# An antibody Fv against a Chloroflexota cupin, swap by swap

The binder covered a surface of loops, neighboring strands and a short helix on a cupin domain-containing protein from Chloroflexota. That surface mixed exposed hydrophobic side chains with charged ones.

Target sequence: MLRRLDPERELVTFDGSRIVEVLGRVATDNAAMSVARIVMPAGRGQPLRRNRFHEVLIVVEGSCEVALPTGTLVLRPNDVLELPALTLYAECGGANGCVAWAICTPAFSRDLVEFLA

Starting Fv: VH: EVQLQESGPSLVKPSQTLSLTCSVTGDFIRFMPLSWIRKFPGNKLEYMGYIGRYGSTDYHPSLKSRISITRDTSKNQYYLQLNSVTTEDTATYYCASAYFFVWGAGTTVTVSS VL: DIVLTQSPATLSVTPGDSVSLSCRASQSVNDYLHWYQQKSHESPRLLIKYAKFLQSGIPSRFSGSGSGTDFTLSINSVETEDFGMYFCQQHSKLPLTFGGGTKLEIK

Co-folded model of the target and the binder:
């Protein structure tokens, strides 16, 4: 089944980040997996957290900075970052912002996220 | 785990500048956008502004002409300056993570001659 | 600015009662609505995030519901430790805003 970005499903957070789920609990009533496109302005992103899902983050444009217990990573276009469940991390768009895809298994849900900051 | 602590004077005279510091401890603090909030007598909470990871700021429109939020990432400290204070600026001042999920203990500031 | 109107302003109850607190937004905030508790001499504590998701460590007697403009915080069987102020807060649009609060007090 082909899925396309739906601008009417775009969520804008207060910091200017933009999120479109193309597959998942909301978009397709699928609890097994979610896929979302995320645009993060420079220095903006989700706070320190850990999730009860496995996440794969794929950068398409710009750069993404990810803080992990082991240090800070800079993700560039075509980099793929795997974040196993319960990994503590924070991320933000790099100096020129970031366009990325996030894939979560099981599908993203707000009750699966624990914010620590 | 992230912890926040406000510090600064408890008394400021009218027309002076109120200056507060938020000290942040814990892992991953270099990435933390930070907000300042105040609670007036009578329990009204007001968002004052925030500062993002690369130093970009947003300020409440009512404060924009006299507020400044800055930081020193090498010290893991954030700073609030509020110019030209009046007795109406008497409040408890908090720093918090940008989504307000973690708050500091708060510091009470009285503006009085 | 998005105005959050909380009602009632004060709720006087006996421990064991179940209560509901209302928060209404002047325009849609989707599910970007959070609930905080503030006891005397303490900083605010997050109870419910994104309208309905219980924060880690918060007793299950607390729950939240709603989306868009109408939101409810419910406390099933109030305990003596629950007395204090309750605030809703939106992070949908700048400037971020809080409701005026509901004081939960012993009857």
């Amino acid at each position: 089944m082909l899925r396309r970005l739906d601008p009417e499903r775009e969520l804008v957070t207060f910091d200017g980040s933009r999120i479109v789920e193309v597959l998942g609990r909301v978009a397709t009533d699928n609890a097994a997996m979610s896929v979302a496109r995320i645009v993060m302005p420079a220095g903006r992103g989700q706070p320190l957290r850990r999730n009860r899902f496995h996440e794969v983050l794929i950068v398409v444009e710009g750069s993404c900075e990810v803080a992990l217990p082991t240090g800070t990573l800079v993700l560039r276009p075509n980099d793929v970052l795997e974040l196993p469940a319960l990994t503590l991390y924070a991320e933000c768009g790099g100096a020129n912002g970031c366009v990325a895809w996030a894939i979560c298994t099981p599908a993203f849900s707000r009750d699966l996220v624990e914010f620590l900051a | 785990e992230v912890q926040l602590q406000e510090s600064g004077p408890s008394l400021v005279k009218p027309s002076q500048t109120l200056s507060l510091t938020c000290s942040v401890t814990g892992d991953f603090i270099r990435f933390m956008p930070l907000s300042w909030i105040r609670k007036f007598p009578g329990n009204k909470l007001e968002y004052m502004g925030y500062i993002g990871r690369y130093g970009s700021t947003d300020y409440h429109p009512s404060l924009k002409s006299r507020i400044s939020i800055t930081r020193d990432t090498s010290k893991n400290q954030y700073y609030l300056q509020l110019n030209s204070v009046t007795t109406e600026d008497t409040a408890t001042y908090y720093c918090a993570s940008a989504y307000f999920f973690v708050w500091g203990a708060g510091t009470t500031v009285t503006v009085s001659s | 600015d998005i105005v959050l109107t909380q009602s009632p302003a004060t709720l006087s109850v006996t421990p064991g009662d179940s209560v509901s607190l209302s928060c209404r937004a002047s325009q849609s905030v989707n599910d970007y609505l959070h609930w905080y508790q503030q006891k005397s001499h303490e900083s605010p504590r997050l109870l419910i995030k994104y309208a309905k998701f219980l924060q880690s460590g918060i007793p299950s007697r607390f729950s939240g519901s709603g989306s868009g403009t109408d939101f409810t915080l419910s406390i099933n069987s109030v305990e003596t430790e629950d007395f204090g102020m309750y605030f809703c807060q939106q992070h949908s649009k700048l400037p971020l805003t809080f409701g005026g609060g509901t004081k939960l007090e012993i009857k």

HC and LC denote the binder's heavy and light chains, each numbered sequentially rather than by an antibody scheme. Structures and the effects of swaps were all predicted by computer, not measured.

At the outset, HC Phe28 lay on the target's patch around Leu48 and Ala67, while CDR-H2 met its Ala42–Arg44 loop and Glu65. CDR-L3 and both Tyr50 and Tyr99 of the HC gathered around target Phe14. CDR-L1 and CDR-L2 faced the helix at Arg110, and CDR-H3 reached the target's tail at Phe115 and Ala117.

Each mutant was built from and compared with the reference, the best design up to that point. Swaps came in pairs, so individual explanations are inferences.

## HC p.Phe31Val + LC p.Phe53Glu

This mutant ranked far worse, and neither swap was kept. LC Phe53 had packed against target Arg110 and Asp111, whereas HC Phe31 had no steady contact. Glutamate could have been repelled by Asp111, but the mutant could not be placed reliably on the target, leaving the cause uncertain.

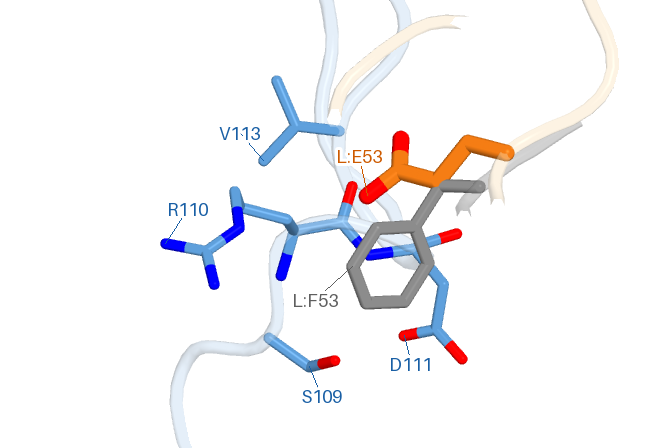
LC p.Phe53Glu beside target Arg110 and Asp111, with the old side chain gray, the new one orange and target residues blue. These views use one predicted model apiece and draw its polar contacts as dashes; the text counts only contacts that most of the models share.

## HC p.Ser56Ile + HC p.Tyr99Phe

The pair was computed to be unfavorable and was dropped. Both swaps removed a hydroxyl. In CDR-H2, Ser56 had hydrogen-bonded to target Arg44, which isoleucine only grazed. In CDR-H3, Phe99 preserved the packing on target Phe14 and Pro47 but lost the hydrogen bond to Gln46. Hydrophobic contact alone apparently did not make up for these polar links.

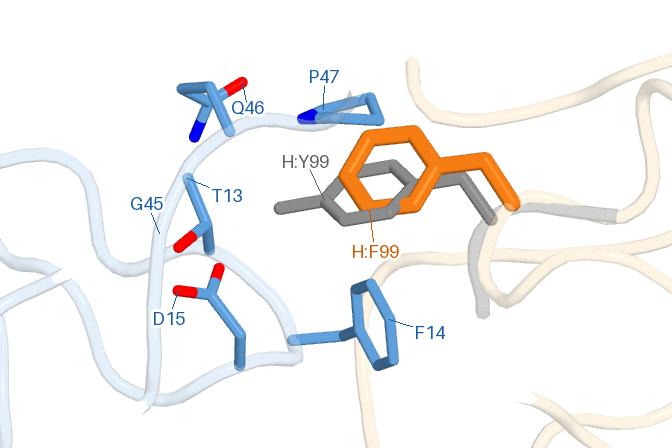
HC p.Tyr99Phe near target Phe14, Gln46 and Pro47.

## HC p.Ser56Arg + LC p.Leu94Gly

These swaps ranked much worse than the reference, which stayed. HC Arg56 gave up the hydrogen bond to target Arg44, brought a like charge near it, and merely brushed Ala42. In CDR-L3, glycine removed the leucine side chain that had packed on target Phe14. Either loss could have contributed.

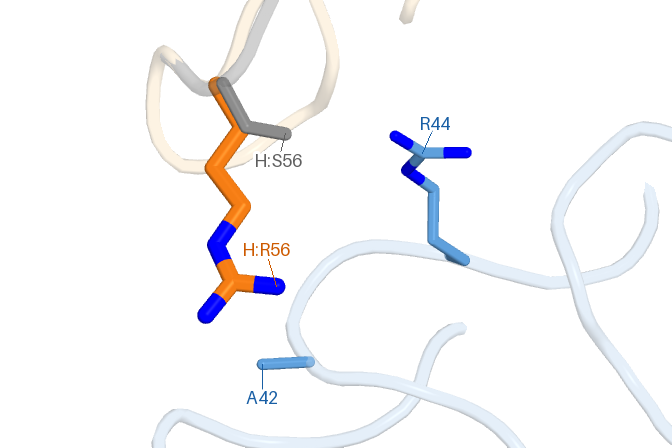
HC p.Ser56Arg near target Ala42 and Arg44.

## HC p.Pro33Lys + HC p.Tyr99Arg

The computed effect was strongly unfavorable, and the mutant was discarded. No dependable binding arrangement emerged. Arginine removed the HC Tyr99 ring that had rested on target Phe14 and Pro47. HC Pro33 had made no steady contact, although replacing a proline could have loosened CDR-H1.

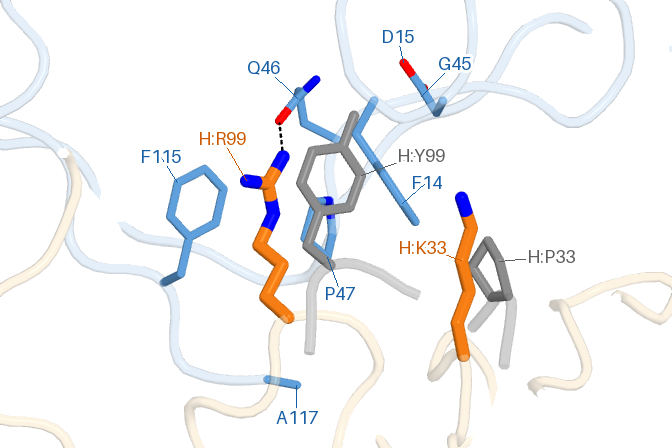
HC p.Tyr99Arg + HC p.Pro33Lys, with target Phe14, Gln46, Pro47 and Phe115.

## HC p.Val102Asn + LC p.Tyr32Phe

This combination ranked worse and was set aside. HC Val102 had packed on target Ala117, while the polar asparagine only skimmed Leu116 and Ala117. LC position 32 touched target Val12, Thr13 and Arg110 lightly with either ring. The salt bridge from HC Arg53 to target Glu65 also disappeared, so the cost may have extended beyond the swapped sites.

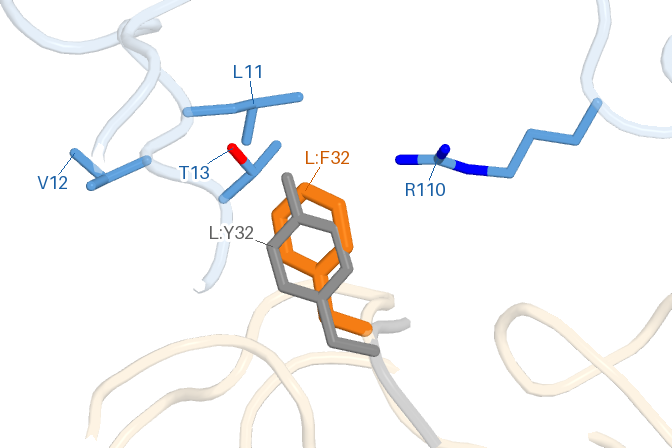
LC p.Tyr32Phe near target Val12, Thr13 and Arg110.

## LC p.Tyr32Asn + LC p.Phe53Gln

The prediction was unfavorable, so the reference stood. Both amides found hydrogen bonds, Asn32 with target Arg110 and Gln53 with that residue's backbone. However, Phe53's packing on target Arg110 and Asp111 was gone, and HC Val2 and Val102 left target Ala117. The new bonds seemingly did not repay the lost packing.

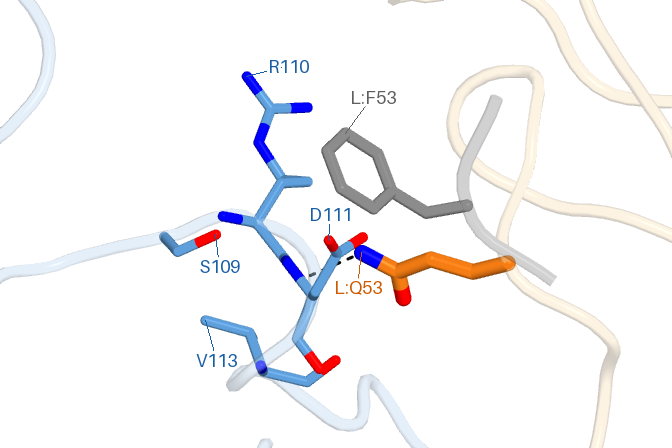
LC p.Phe53Gln beside target Arg110 and Asp111.

## HC p.Arg30Pro + LC p.Gln55Asp

This mutant ranked better and became the reference. HC Arg30 had lacked a steady partner, but proline packed on target Leu48 and Ala90. Its compact, nonpolar ring plausibly suited that patch and may have steadied CDR-H1. LC Asp55 lost glutamine's faint contact with target Phe115, and LC His91 gained a backbone-to-backbone hydrogen bond with target Phe14. Proline offered the clearer explanation, though it was not tested alone.

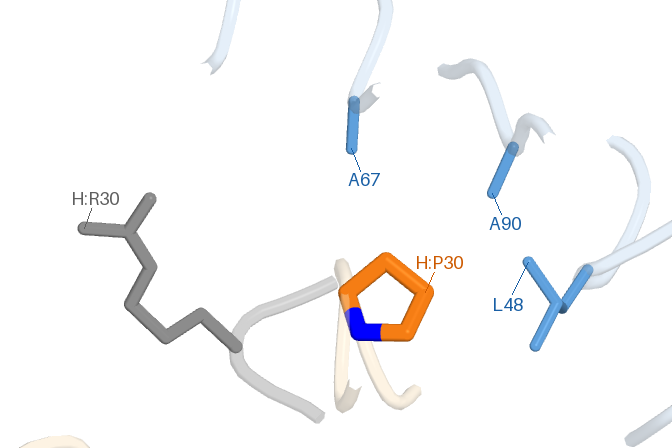
HC p.Arg30Pro with target Leu48, Ala67 and Ala90, the old binder overlaid on the new pose.

## HC p.Arg53Ser + HC p.Ser97Thr

The ranking was essentially unchanged, and neither swap was adopted. Ser53 lost arginine's salt bridge to target Glu65 and its packing on Cys92, but still hydrogen-bonded to the Gly43 backbone. Thr97 packed on target Ala117 as serine had. HC Tyr54 picked up target Cys92 and HC Pro30 reached Ala67, so the bridge was either dispensable or compensated.

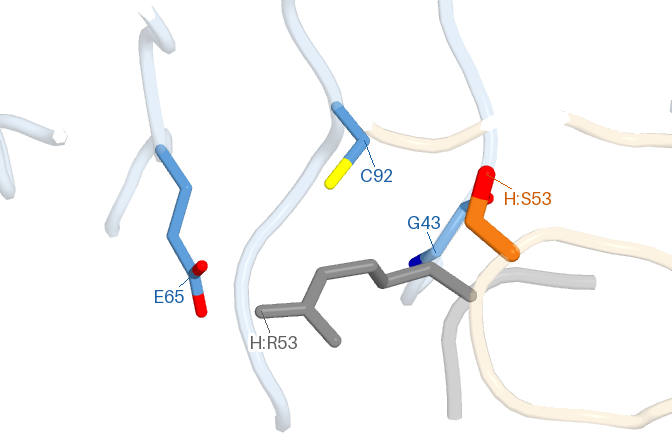
HC p.Arg53Ser with target Gly43, Glu65 and Cys92.

## HC p.Pro30Lys + LC p.Phe53Thr

Together these were computed to be highly unfavorable and were rejected. HC Lys30 abandoned target Leu48 and Ala90, and neighboring Phe31, which had settled on target Glu65, Glu91 and Cys92 in the reference, lost those contacts. The smaller, more polar LC Thr53 hardly reached target Asp111 and no longer packed on Arg110. Two separate regions had thus lost packing.

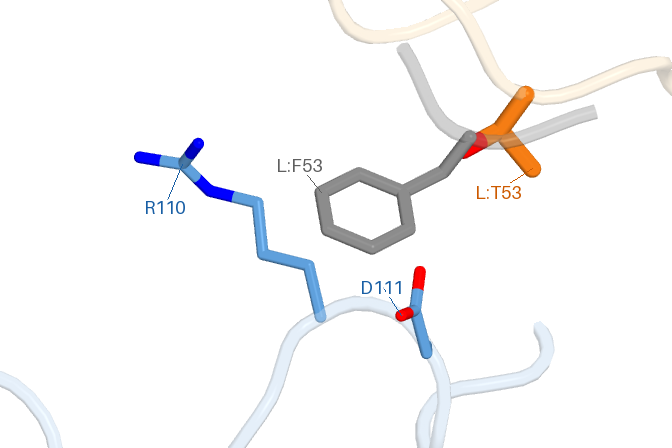
LC p.Phe53Thr near target Arg110 and Asp111.

## HC p.Pro30Lys + HC p.Gly52Ser

Against the reference, this mutant ranked worse and was not retained. Ser52 packed on target Arg44, where glycine had only brushed Gly43. Lys30 again made no steady contact, and the same HC Phe31 contacts vanished. Seeing this with a different partner swap suggested that Pro30 helped position its neighbor. The smaller penalty could mean that Ser52 helped, or that LC Thr53 had added a cost.

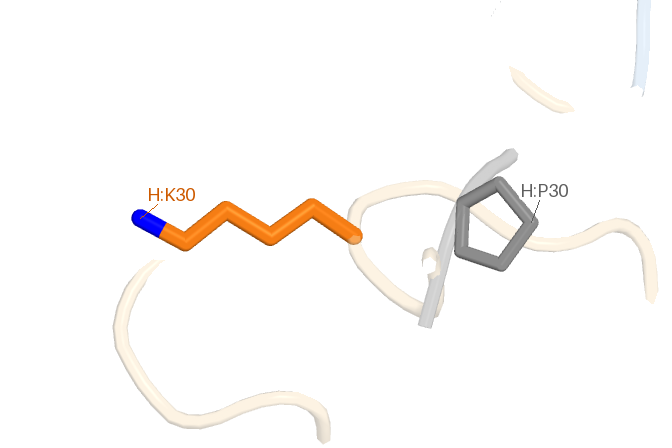
HC p.Pro30Lys, with the old binder overlaid on the new pose and no target residue near enough to draw.

## LC p.Asp31Gln + LC p.Leu94Phe

A far worse ranking ruled out this pair. In CDR-L1, neutral glutamine lost Asp31's salt bridge and packing with target Arg110. Phe94 failed to keep leucine's contact with target Phe14, and LC His91 lost its backbone bond there. Since both glycine and phenylalanine had lost the contact at LC 94, fit probably mattered more than bulk.

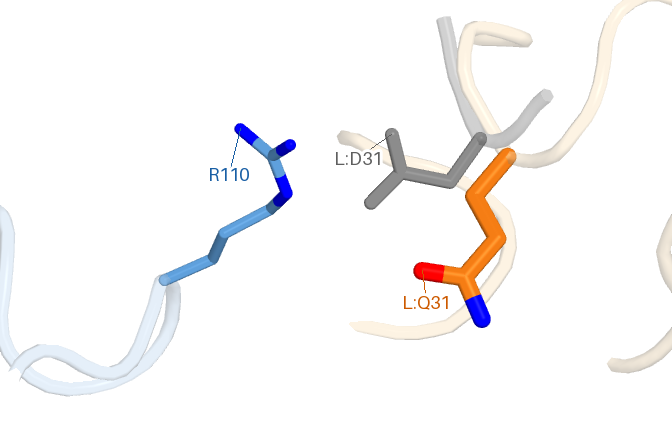
LC p.Asp31Gln with target Arg110.

## HC p.Ile29Val + LC p.His91Leu

The swaps were computed to be favorable, and both entered the reference. LC Leu91 packed on target Phe14 without histidine's backbone hydrogen bond, and an aliphatic side chain plausibly suited that nonpolar ring. HC position 29 had no steady contact before or after. Elsewhere, HC Tyr99 gained a hydrogen bond to target Asp15, HC Phe101 reached Ala117, and HC Pro30 traded Ala90 for Ala67. The benefit may have been partly indirect.

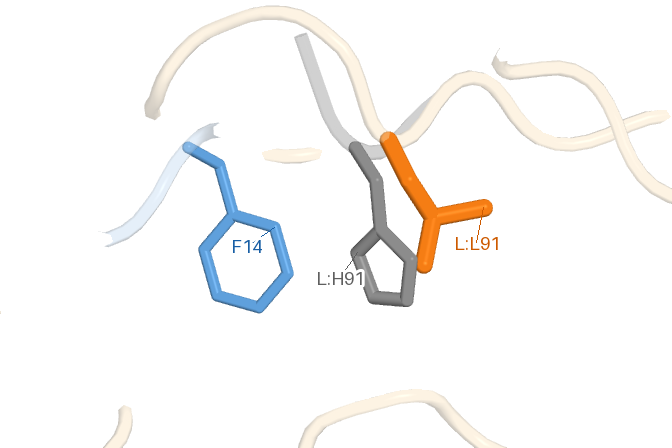
LC p.His91Leu beside target Phe14.

## HC p.Val102Ile + LC p.Leu96Phe

This mutant ranked considerably worse, leaving the reference in place. HC Ile102 added target Leu116 to its packing on Ala117. However, LC Phe96 scarcely met target Phe14, which leucine had packed against. LC Leu94 also lost Phe14, and HC Ser56 lost its bond to target Arg44. The larger ring may have disturbed the fit around Phe14.

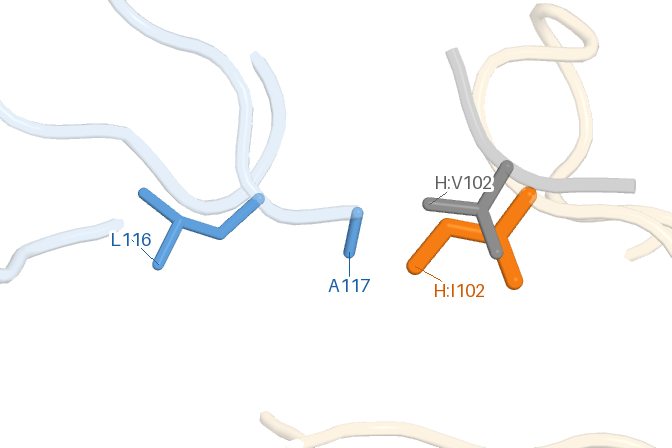
HC p.Val102Ile with target Leu116 and Ala117.

## HC p.Gly52Ala + LC p.Phe53Ile

The pair ranked better and was carried forward as the reference. HC Ala52 packed on target Arg44, where glycine had no steady contact. LC Ile53 retained the packing on target Arg110 and Asp111 that glutamine and threonine had lost, suggesting a need for nonpolar bulk rather than aromaticity. HC Phe31 gained target Thr72 and LC Tyr50 gained Phe115, although LC Lys49 lost a hydrogen bond to the Val113 backbone.

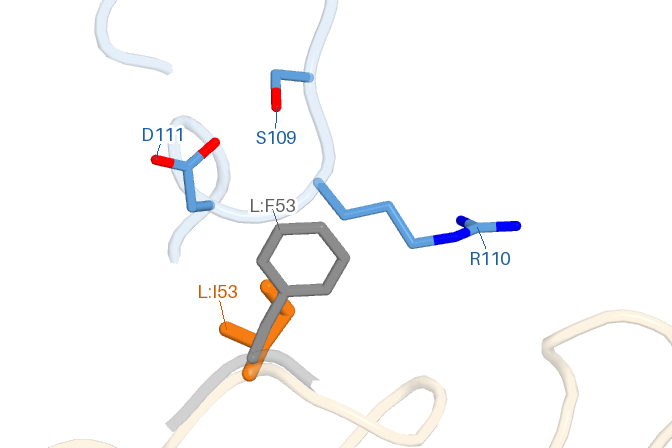
LC p.Phe53Ile beside target Ser109, Arg110 and Asp111.

## HC p.Tyr54Thr + HC p.Phe101Trp

The outcome was computed to be very unfavorable, and both swaps were left behind. Tyr54 had spread across target Ala42, Gly43, Gly94 and Ala95 while hydrogen-bonding to Glu65. Threonine reached only Gly43. Glycine-rich loops expose backbone that a flat ring can cover, which probably suited tyrosine. Trp101 kept target Phe115 and Ala117 but lost Pro47 despite being larger.

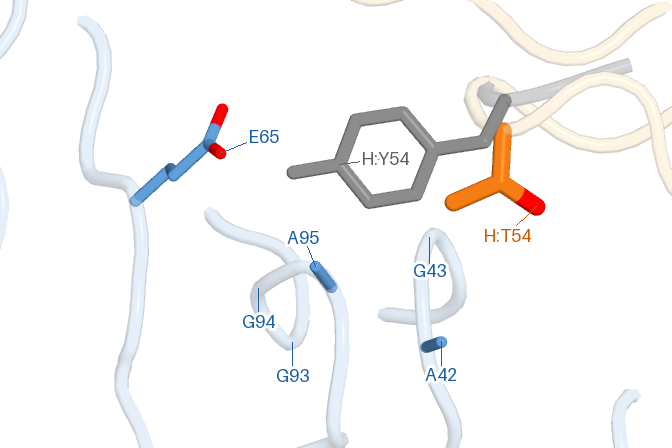
HC p.Tyr54Thr with target Ala42, Gly43, Glu65, Gly94 and Ala95.

## LC p.Lys93Gly + LC p.Leu96Phe

These swaps ranked far worse and were not kept. Gly93 lost lysine's slight contact with target Phe14 and may have made CDR-L3 more flexible. Phe96 again made only glancing contact with Phe14, while HC Ala52 came away from target Arg44. With Phe96 shared by two such poor mutants, leucine looked the better fit.

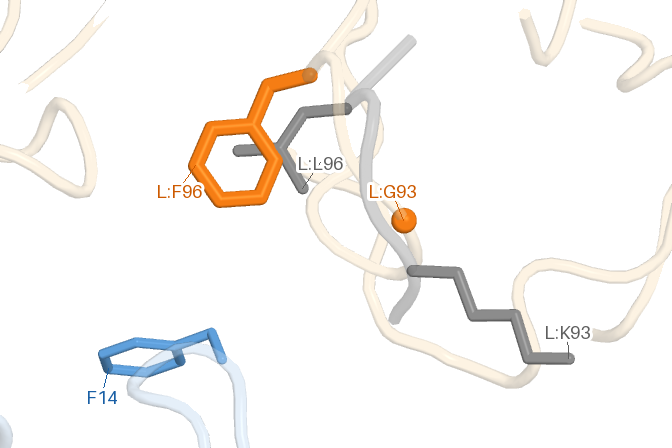
LC p.Leu96Phe + LC p.Lys93Gly near target Phe14.

## HC p.Phe28Ile + HC p.Ser97Tyr

This combination was computed to be strongly unfavorable, so the reference remained. Phe28 had covered target Leu48, Ala67, Leu68, Pro69 and Leu88, none of which isoleucine held. Tyr97 lost serine's packing and hydrogen bond to the backbone of target Ala117, perhaps being too large where threonine had fitted. HC Pro30 left target Leu48 and HC Tyr99 lost its bonds to Asp15 and Gln46, suggesting a wider rearrangement.

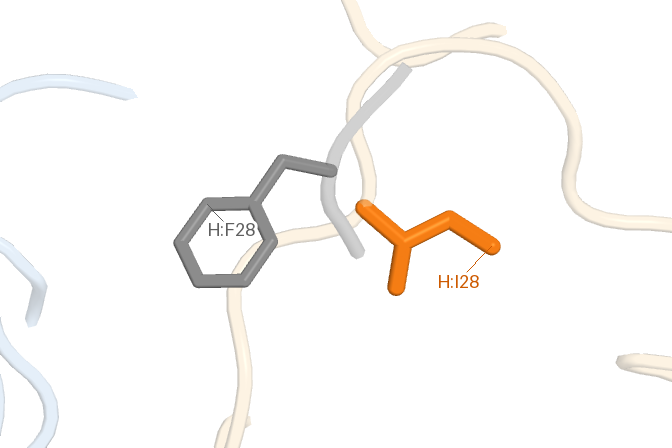
HC p.Phe28Ile, with the old binder overlaid on the new pose and no target residue within drawing range.

## HC p.Met32Ile + LC p.Tyr32Asp

This mutant ranked about level with the reference and did not replace it. HC Ile32 packed on target Ala117, which methionine had only grazed. LC Asp32 exchanged tyrosine's packing on target Thr13 for a salt bridge with Arg110. Meanwhile, HC Phe31 lost target Glu65, Val66 and Ala67, so gains and losses may have canceled.

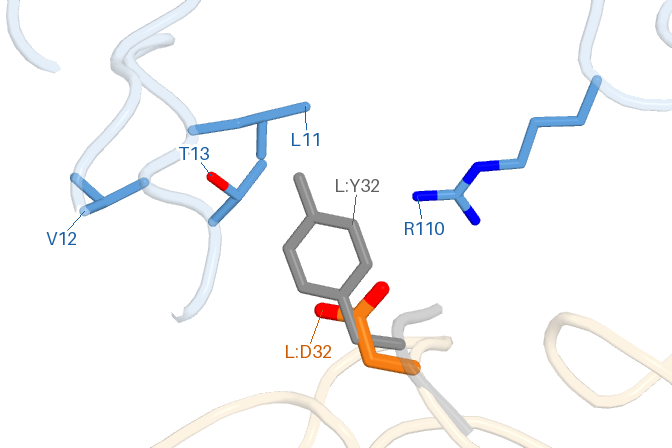
LC p.Tyr32Asp near target Thr13 and Arg110.

## The resulting design and the target's preferences

The best design carried HC p.Ile29Val + HC p.Arg30Pro + HC p.Gly52Ala + LC p.Phe53Ile + LC p.Gln55Asp + LC p.His91Leu. It ranked far better than the start and its interface was predicted with confidence, though real binding remains untested.

Final Fv: VH: EVQLQESGPSLVKPSQTLSLTCSVTGDFVPFMPLSWIRKFPGNKLEYMGYIARYGSTDYHPSLKSRISITRDTSKNQYYLQLNSVTTEDTATYYCASAYFFVWGAGTTVTVSS VL: DIVLTQSPATLSVTPGDSVSLSCRASQSVNDYLHWYQQKSHESPRLLIKYAKILDSGIPSRFSGSGSGTDFTLSINSVETEDFGMYFCQQLSKLPLTFGGGTKLEIK

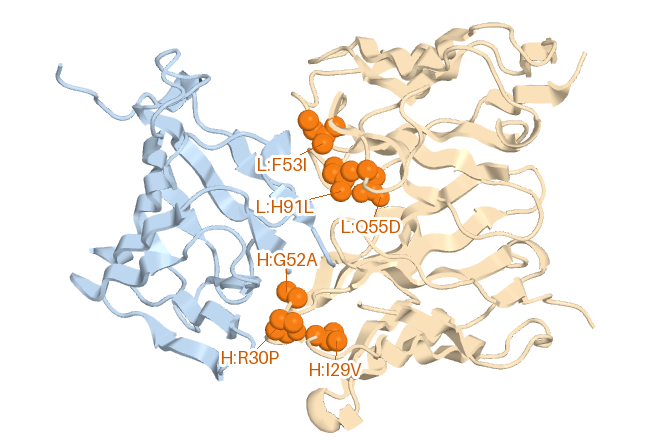
The final complex, with the target pale blue, the binder pale orange and side chains differing from the start as orange spheres.

The predictions favored closely fitted nonpolar packing. Target Phe14 suited leucines at LC 91, 94 and 96. The target's Leu48–Ala67 patch and adjoining strands suited HC Phe28, Pro30 and Phe31, and its tail suited HC Phe101 with a small residue at HC 97. Its helix favored a sizable hydrophobic side chain, such as isoleucine, at LC 53.

Among polar contacts, the predictions favored LC Asp31 against target Arg110, and HC Ser56 against Arg44, with little Ala52 packing alongside. Tyrosines at HC 54 and 99 combined packing with hydrogen bonds, the former to target Glu65 and the latter to Asp15 and Gln46. The salt bridge from HC Arg53 appeared more negotiable.

With the caution that every swap had a partner, the predictions argued against phenylalanine at LC 94 or 96, polar residues at LC 53, long basic residues at HC 30, bulky residues at HC 56 or 97, and giving up the aromatic rings at HC 28, 54 and 99.